# Shaping a nanobody against FlgC, swap by swap

A methionine sits amid a patch of helices on FlgC, a rod protein of the bacterial flagellar basal body. That patch was the target for a 116-residue nanobody. Every structure and binding verdict here came from computation, with no experiment behind it.

The FlgC sequence: MSFLTGMEVAASGLSAQRTRLDVTASNLANAETTRTAEGGPYQRRQVIFEARRAEDFGRQLDGAVRRVDVSDIEVDAVTPGRLVYDPGHPDADLEGYVQMPNVDVVEEMTEMVMASRSYEANATSFETLKNMAQRALSIG

The starting nanobody: QVQLVESGGGLVQPRGSLRLSCAASGFTSDNYVVSWYRQAPGKEREMVSTILVAVDVINYSDSVKGRFTISRDNAKNTVYLHMNSLKPEDTAVYYCNAFDGASYPWGQGTQVTVSS

The two are predicted to dock like this:
């Protein structure tokens, strides 16, 4: 694997994990938002990733080398949130129930910790490969 | 053995300010989330603010946006909640919590009272 191909793979990972962090942060910020501009409670967003082959003469190294791209950010409109009995709530239905967002705070925090761990690993790999490439150029 | 100690609570006048501290010990990396929660008398505990320490991803609840700021001091392993423009509605016991993917320790809480 060339230094350039390795740096491309690490950079794609940085971008993907940053997007994952931003989406989980948005979900957490809206975990109690019972009414959006579209009507109804906030619905959880999730990042959809796509593994792609690193291109070009990198084929001479390993055809399994993959970069990660964010293909979409999807709204989960299927999973229901919990119903909470609170007849005094302004968003309570006629029976006194409030439909809460389908955001699980612990699951979102788990995603944040995992994404942060992956982000740091990609940042370390990128810096290592950059330093190696710079040293190789200066020998010549 | 992760331990959290809150401090900085007290009695304050409306529109006043306080700074809460959450001192963390026992963590081996920066990959954890520190959260501030509060619980007013007779109410459920609610999330106020979070920070993912490693990369400074920060959230605030709508009730405190623009008035509260969360920050960290890595040298002291301490997360701060800077509370400005305080209202009587902010009266509560404030708790910090940390989550590293495996453990979910809580502090003992610090009382904030905003006089009416």
């Amino acid at each position: 694997m060339s230094f350039l191909t390795g740096m491309e793979v690490a950079a794609s990972g940085l971008s993907a994990q940053r997007t994952r962090l931003d989406v989980t942060a948005s979900n957490l910020a809206n975990a109690e938002t019972t009414r959006t501009a579209e009507g109804g409670p906030y619905q959880r967003r999730q990042v959809i990733f796509e593994a792609r082959r690193a291109e070009d003469f990198g084929r001479q190294l390993d055809g399994a080398v993959r970069r990660v791209d964010v293909s979409d950010i999807e709204v989960d409109a299927v999973t229901p949130g919990r119903l909470v009995y609170d007849p005094g709530h302004p968003d309570a239905d006629l029976e006194g129930y409030v439909q809460m967002p389908n955001v699980d705070v612990v699951e979102e925090m788990t995603e944040m910790v995992m994404a942060s761990r992956s982000y740091e690993a990609n940042a370390t790999s990128f810096e290592t490969l950059k330093n190696m490439a710079q040293r190789a150029l200066s020998i010549g | 053995q992760v331990q959290l100690v809150e401090s900085g609570g007290g009695l304050v006048q409306p529109r006043g300010s306080l700074r809460l501290s959450c001192a963390a010990s026992g963590f081996t990396s920066d990959n954890y989330v520190v959260s501030w929660y509060r619980q007013a008398p007779g109410k459920e505990r609610e999330m106020v603010s979070t920070i993912l320490v490693a990369v400074d991803v920060i959230n605030y609840s709508d009730s405190v946006k623009g008035r509260f700021t969360i920050s960290r001091d890595n040298a002291k392993n301490t997360v701060y909640l800077h509370m400005n423009s305080l209202k009587p509605e902010d009266t509560a016991v404030y708790y910090c919590n940390a989550f590293d993917g495996a453990s979910y320790p809580w502090g003992q809480g610090t009382q904030v009272t905003v006089s009416s």

Residues are numbered sequentially along each chain, not by an antibody scheme. Each candidate was made from the current lead, the best design so far, and compared with it. All swaps were in the nanobody, and the starting design was the first lead.

## 1. Position 33

Methionine in place of Val33 was predicted to weaken binding sharply. This CDR1 valine had rested against FlgC's Met109, and the variant had no reliable binding pose. The longer side chain may have lacked room.

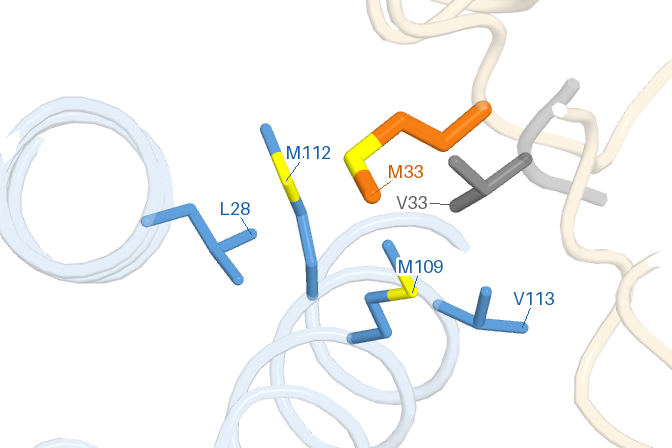
Methionine in place of Val33 near FlgC's Met109 and Met112, with the old side chain gray, the new one orange and target residues blue. Only one of the repeated predictions is pictured each time, with dashes for its possible hydrogen bonds; only those that persist from model to model count as bonds in the text.

## 2. Position 54

Glycine in place of Ala54 left predicted affinity about level, and the lead stayed. The CDR2 alanine had only grazed FlgC's Ser116 and Glu120, and glycine still brushed Glu120. The nanobody's Val55 gained contact with Ser116, while its Asn31 lost a hydrogen bond to the target's Arg117 backbone.

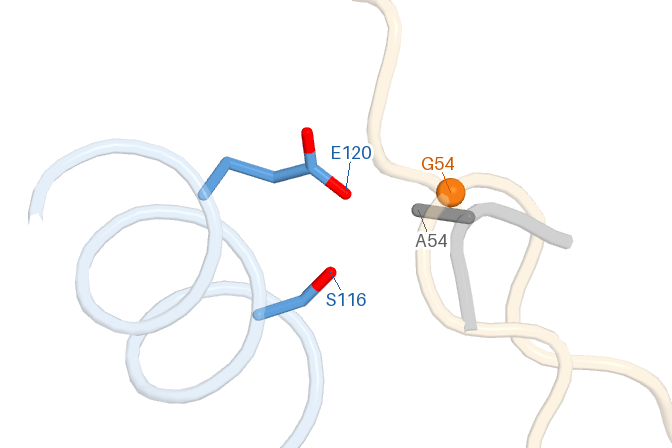
Glycine in place of Ala54, beside FlgC's Ser116 and Glu120.

## 3. Positions 57 and 100

With tryptophan in place of Val57 and tyrosine in place of Asp100, the candidate was far inferior by the score. Val57 in CDR2 had lain against FlgC's Leu21 and Met112, while Asp100 in CDR3 had skimmed its Val113 and Arg117. No dependable pose emerged, and either large ring could have been responsible.

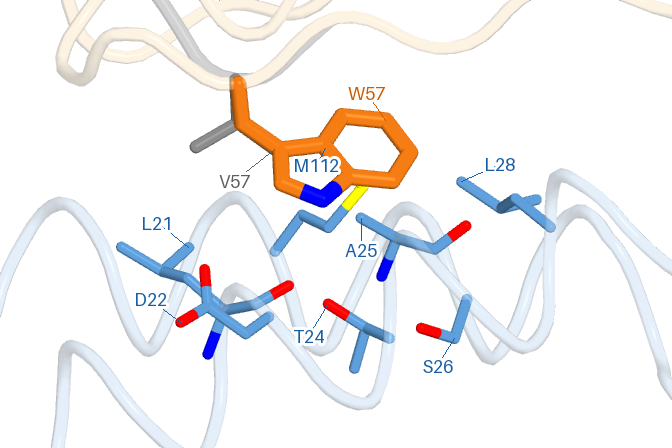
Tryptophan in place of Val57, overlaid on the earlier pose near FlgC's Leu21, Ala25 and Met112.

## 4. Position 33

Threonine in place of Val33 underperformed in silico, and its placement on the target was uncertain. Threonine is about valine's size but would bring a hydroxyl toward FlgC's oily Met109. Together with the methionine result, this suggested a spot suited to something both compact and nonpolar.

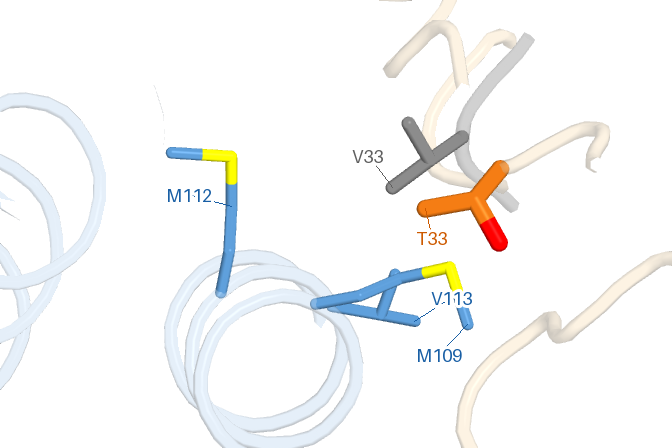
Threonine in place of Val33, with FlgC's Met109, Met112 and Val113.

## 5. Positions 59 and 100

Valine in place of Asn59, with methionine in place of Asp100, scored about even and was not kept. Asn59 in CDR2 had touched FlgC's Leu28, and valine reached Ala25 and Ala29 as well. Met100 found no lasting partner. Meanwhile, the nanobody's Asn31 traded hydrogen bonds with the target's Glu120 and Arg117 backbone for one with the Val113 backbone, so gains and losses may have cancelled.

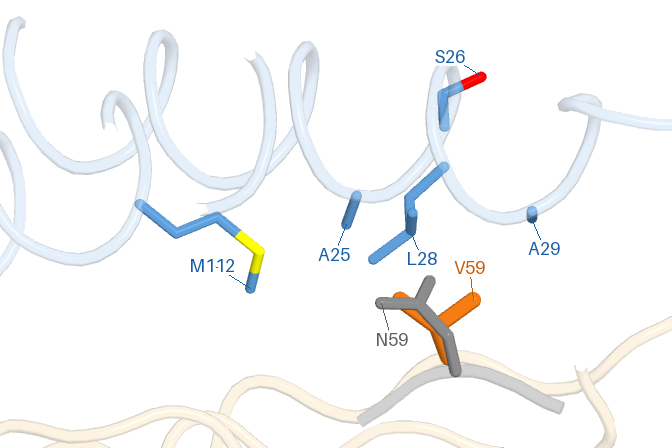
Valine in place of Asn59, facing FlgC's Ala25, Leu28 and Ala29.

## 6. Positions 52 and 104

Predicted affinity was lower with valine in place of Leu52 and isoleucine in place of Tyr104. Leu52 in CDR2 had pressed on FlgC's Met112 and Ser116, and Tyr104 in CDR3 on its Met109. The smaller replacements may have fallen short of those partners, but no trustworthy pose was available to check.

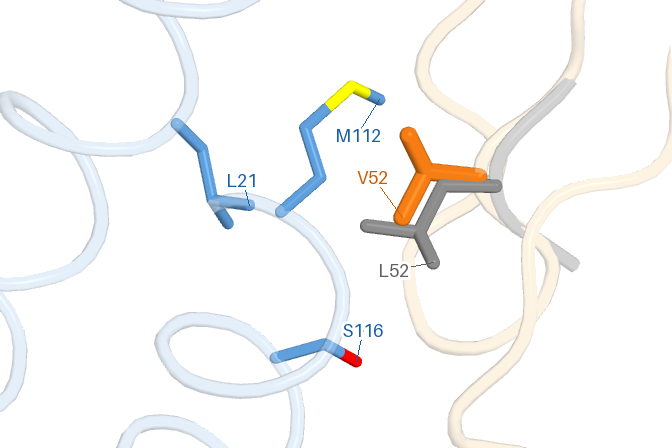
Valine in place of Leu52, overlaid on the earlier pose beside FlgC's Leu21, Met112 and Ser116.

## 7. Positions 52 and 99

Isoleucine in place of both Leu52 and Phe99 was inferior by the score, with no convincing pose. Phe99 in CDR3 had covered FlgC's Met109 and Thr110. The pair removed that flat ring and changed the branching next to the target's Met112, and either might have spoiled the fit.

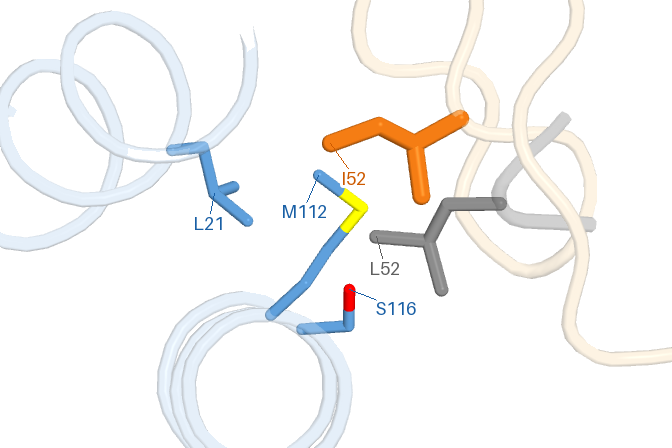
Isoleucine in place of Leu52, near FlgC's Leu21, Met112 and Ser116.

## 8. Position 35

Glycine in place of Ser35 underperformed badly in silico and left the pose unresolved. This CDR1 serine had made only glancing contact with FlgC's Met109, too little to explain the drop. Glycine may have loosened the nanobody's own structure.

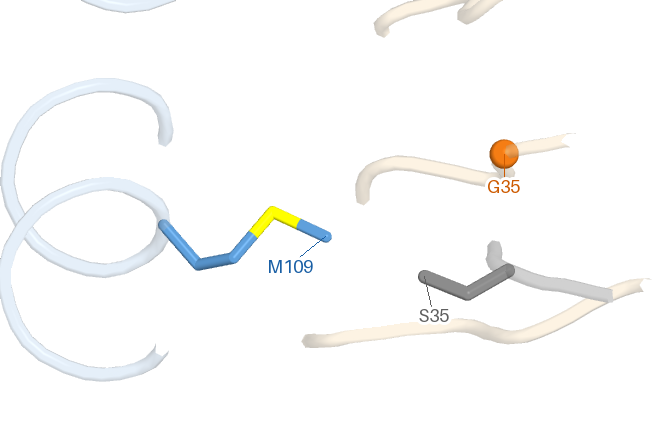
Glycine in place of Ser35, with FlgC's Met109.

## 9. Position 50

Lysine in place of Thr50 was predicted to weaken binding greatly. The CDR2 threonine had just reached FlgC's Met109, and the variant could not be placed reliably. A long, charged side chain was probably hard to accommodate against this nonpolar surface.

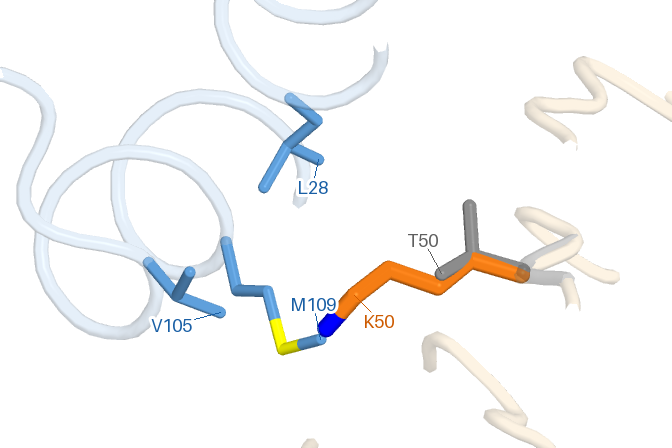
Lysine in place of Thr50, overlaid on the earlier pose near FlgC's Leu28, Val105 and Met109.

## 10. Positions 52 and 100

Phenylalanine in place of Leu52, with threonine in place of Asp100, gave far lower predicted affinity. No firm pose replaced the one in which leucine had met FlgC's Met112 and Ser116. All three candidates altering Leu52 had fared worse, hinting that its shape mattered, though each carried a second swap.

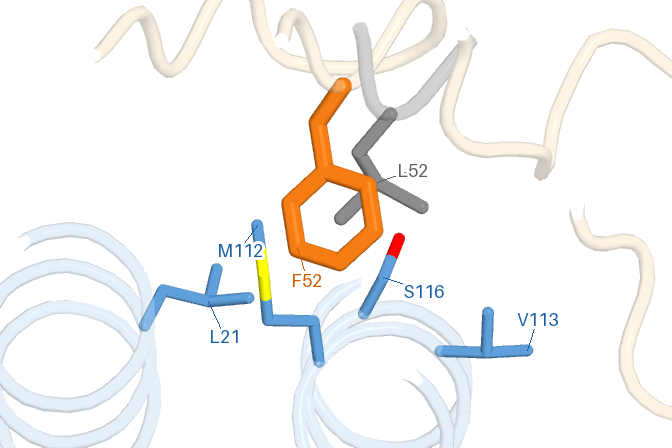
Phenylalanine in place of Leu52, beside FlgC's Leu21, Met112 and Ser116.

## 11. Position 56

Glycine in place of Asp56 made no appreciable difference in silico, so the lead stood. Neither residue at this CDR2 position held a steady contact with FlgC.

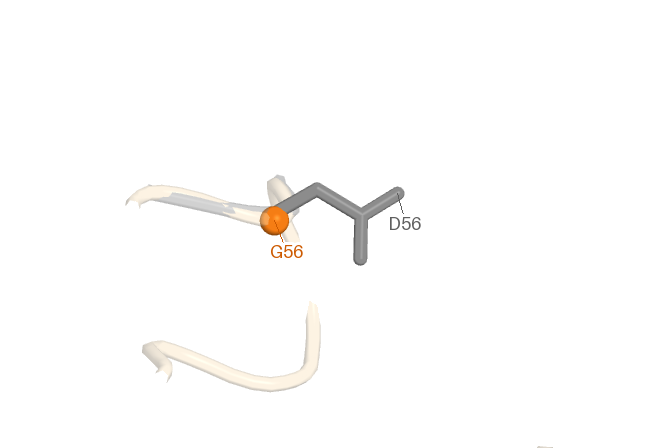
Glycine in place of Asp56, with no target residue close enough to draw.

## 12. Positions 57 and 99

Tyrosine in place of Val57 and arginine in place of Phe99 together underperformed in silico, yielding no credible pose. One added bulk where valine had met FlgC's Leu21 and Met112, and the other added charge where phenylalanine had met Met109 and Thr110. Their effects could not be separated.

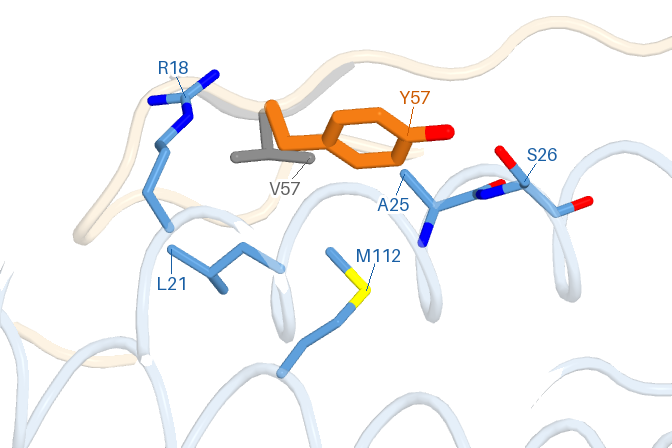
Tyrosine in place of Val57, overlaid on the earlier pose near FlgC's Arg18, Leu21 and Met112.

## 13. Positions 99 and 104

Arginine in place of Phe99, with methionine in place of Tyr104, was predicted to weaken binding. Both original rings had leaned on FlgC's Met109. Losing that aromatic cover was a plausible cause, although the pose was too uncertain to show it.

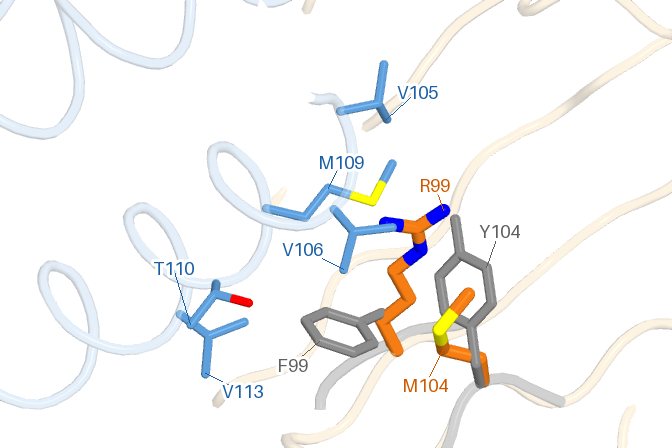
Arginine in place of Phe99 and methionine in place of Tyr104, overlaid on the earlier pose near FlgC's Val106, Met109 and Thr110.

## 14. Position 59

Serine in place of Asn59 was superior by the score and became the current lead. Where asparagine had touched FlgC's Leu28, serine sat against Ala25 and Ala29. Three nanobody residues also gained target contacts: Val33 with Met112, Met47 with Leu28, and Leu52 with Leu21. The small side chain may have let the surfaces settle closer. Valine had reached the same alanines without a net gain, but it was bulkier and came with another swap.

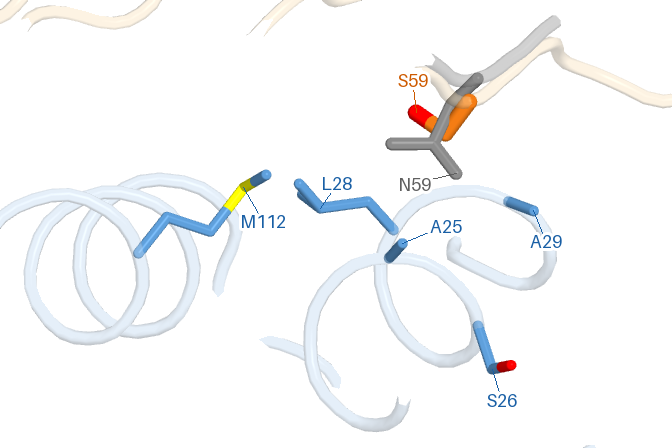
Serine in place of Asn59, facing FlgC's Ala25, Leu28 and Ala29.

## 15. Positions 56 and 101

Glycine in place of Asp56, with leucine in place of Gly101, outperformed the current lead in silico, and both swaps were kept. Gly101 in CDR3 had scarcely met FlgC's Val113, whereas leucine nestled against Thr110 and Val113. The nanobody's Phe99 also reached the target's Val106.

Position 56 still made no steady contact, and its swap had been neutral alone, so leucine's added nonpolar surface was the likelier cause. The gain came even though the nanobody's Asp100 lost a backbone hydrogen bond to FlgC's Arg117 and its Asp30 drew near the like-charged Glu120.

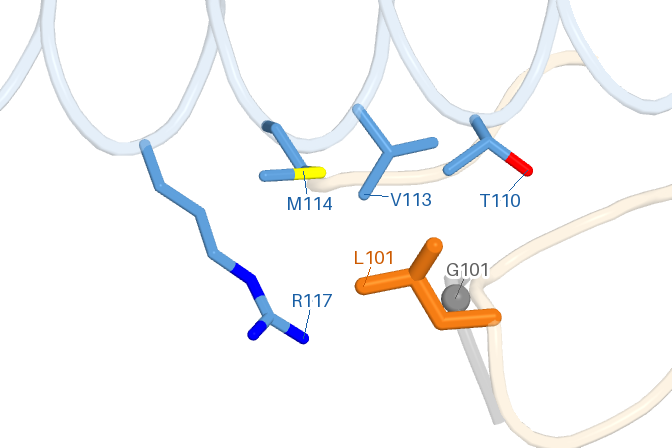
Leucine in place of Gly101, with FlgC's Thr110, Val113 and Arg117.

## 16. Positions 29 and 55

Predicted affinity was higher with aspartate in place of Ser29 and leucine in place of Val55, and this candidate took the lead. Position 29 in CDR1 had no stable target contact before or after. Leu55 in CDR2 lay against FlgC's Ser116 and Tyr119, just as valine had. The contacts therefore did not explain the gain, and neither swap was tested alone.

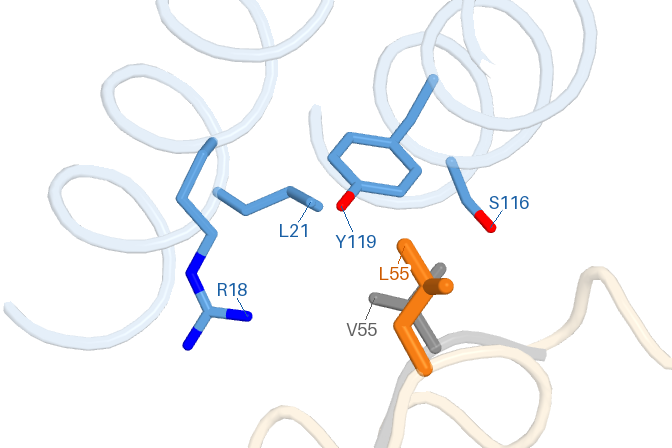
Leucine in place of Val55, near FlgC's Leu21, Ser116 and Tyr119.

## 17. Position 103

Aspartate in place of Ser103 left predicted affinity essentially unchanged and was not adopted. Neither side chain at this CDR3 position engaged FlgC consistently.

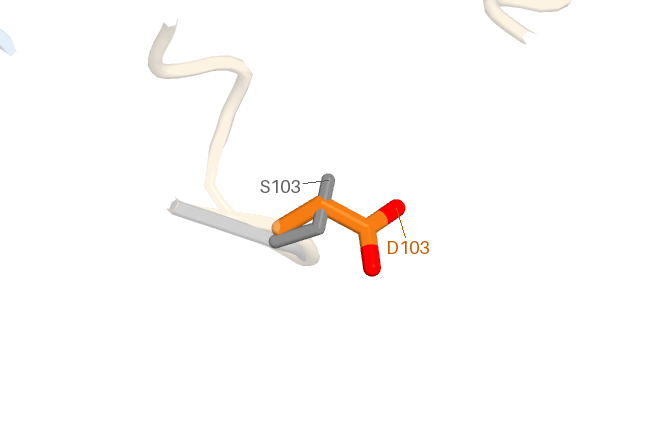
Aspartate in place of Ser103, with no target residue within drawing range.

## 18. Positions 59 and 99

Asparagine in place of Ser59, with tyrosine in place of Phe99, was far inferior by the score. The pose shifted, and position 59 left FlgC's Ala25 and Ala29 for Val105. Tyr99 kept the target's Thr110 and Val113 and gained Met114, but lost Val106 and Met109.

The nanobody's Asp29 formed a salt bridge with FlgC's Arg117, while its Asn31 lost the hydrogen bond to Glu120 and its Val33 lost Met112. Undoing the helpful serine probably contributed, and tyrosine's hydroxyl may have too.

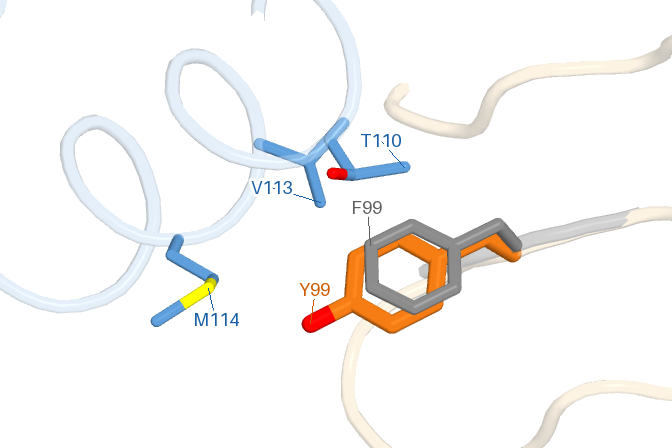
Tyrosine in place of Phe99 near FlgC's Thr110, Val113 and Met114, with the old binder overlaid on the new pose.

## The resulting design

Candidate 16 was the best overall, far superior to the start by the score and with a confidently modelled interface. It carried five swaps, to Asp29, Leu55, Gly56, Ser59 and Leu101.

Its sequence: QVQLVESGGGLVQPRGSLRLSCAASGFTDDNYVVSWYRQAPGKEREMVSTILVALGVISYSDSVKGRFTISRDNAKNTVYLHMNSLKPEDTAVYYCNAFDLASYPWGQGTQVTVSS

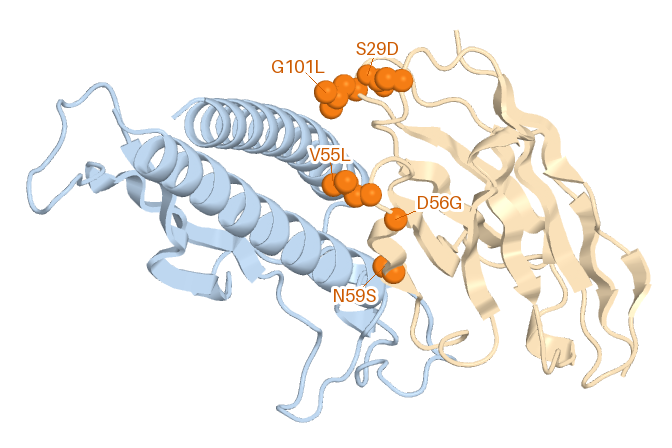
The final complex, with FlgC pale blue, the nanobody pale orange and side chains that differ from the start as orange spheres.

## What FlgC wants from a binder

The predictions favored close nonpolar packing around FlgC's Met109 and Met112. The nanobody supplied it with a compact valine at 33, leucine at 52 and phenylalanine at 99. Its Val57 covered the target's Leu21, Met47 covered Leu28 and Val105, and Tyr104 covered Val106.

Toward the edges, the models favored a small serine at 59 against FlgC's Ala25 and Ala29 and, less certainly, leucine at 101 against Thr110 and Val113. The nanobody's Leu55 met the target's Tyr119. Polar anchors completed the modelled interface: the nanobody's Asn31 hydrogen-bonded to FlgC's Ser116 and Glu120, and its framework Glu44 formed a salt bridge with Arg82.

The predictions argued against a longer or more polar residue at nanobody position 33, glycine at 35 and lysine at 50. Large rings at 52 or 57 and replacements for Phe99 or Tyr104 also fared poorly, though only ever in paired swaps. Positions 54, 56 and 103 tolerated the changes tried.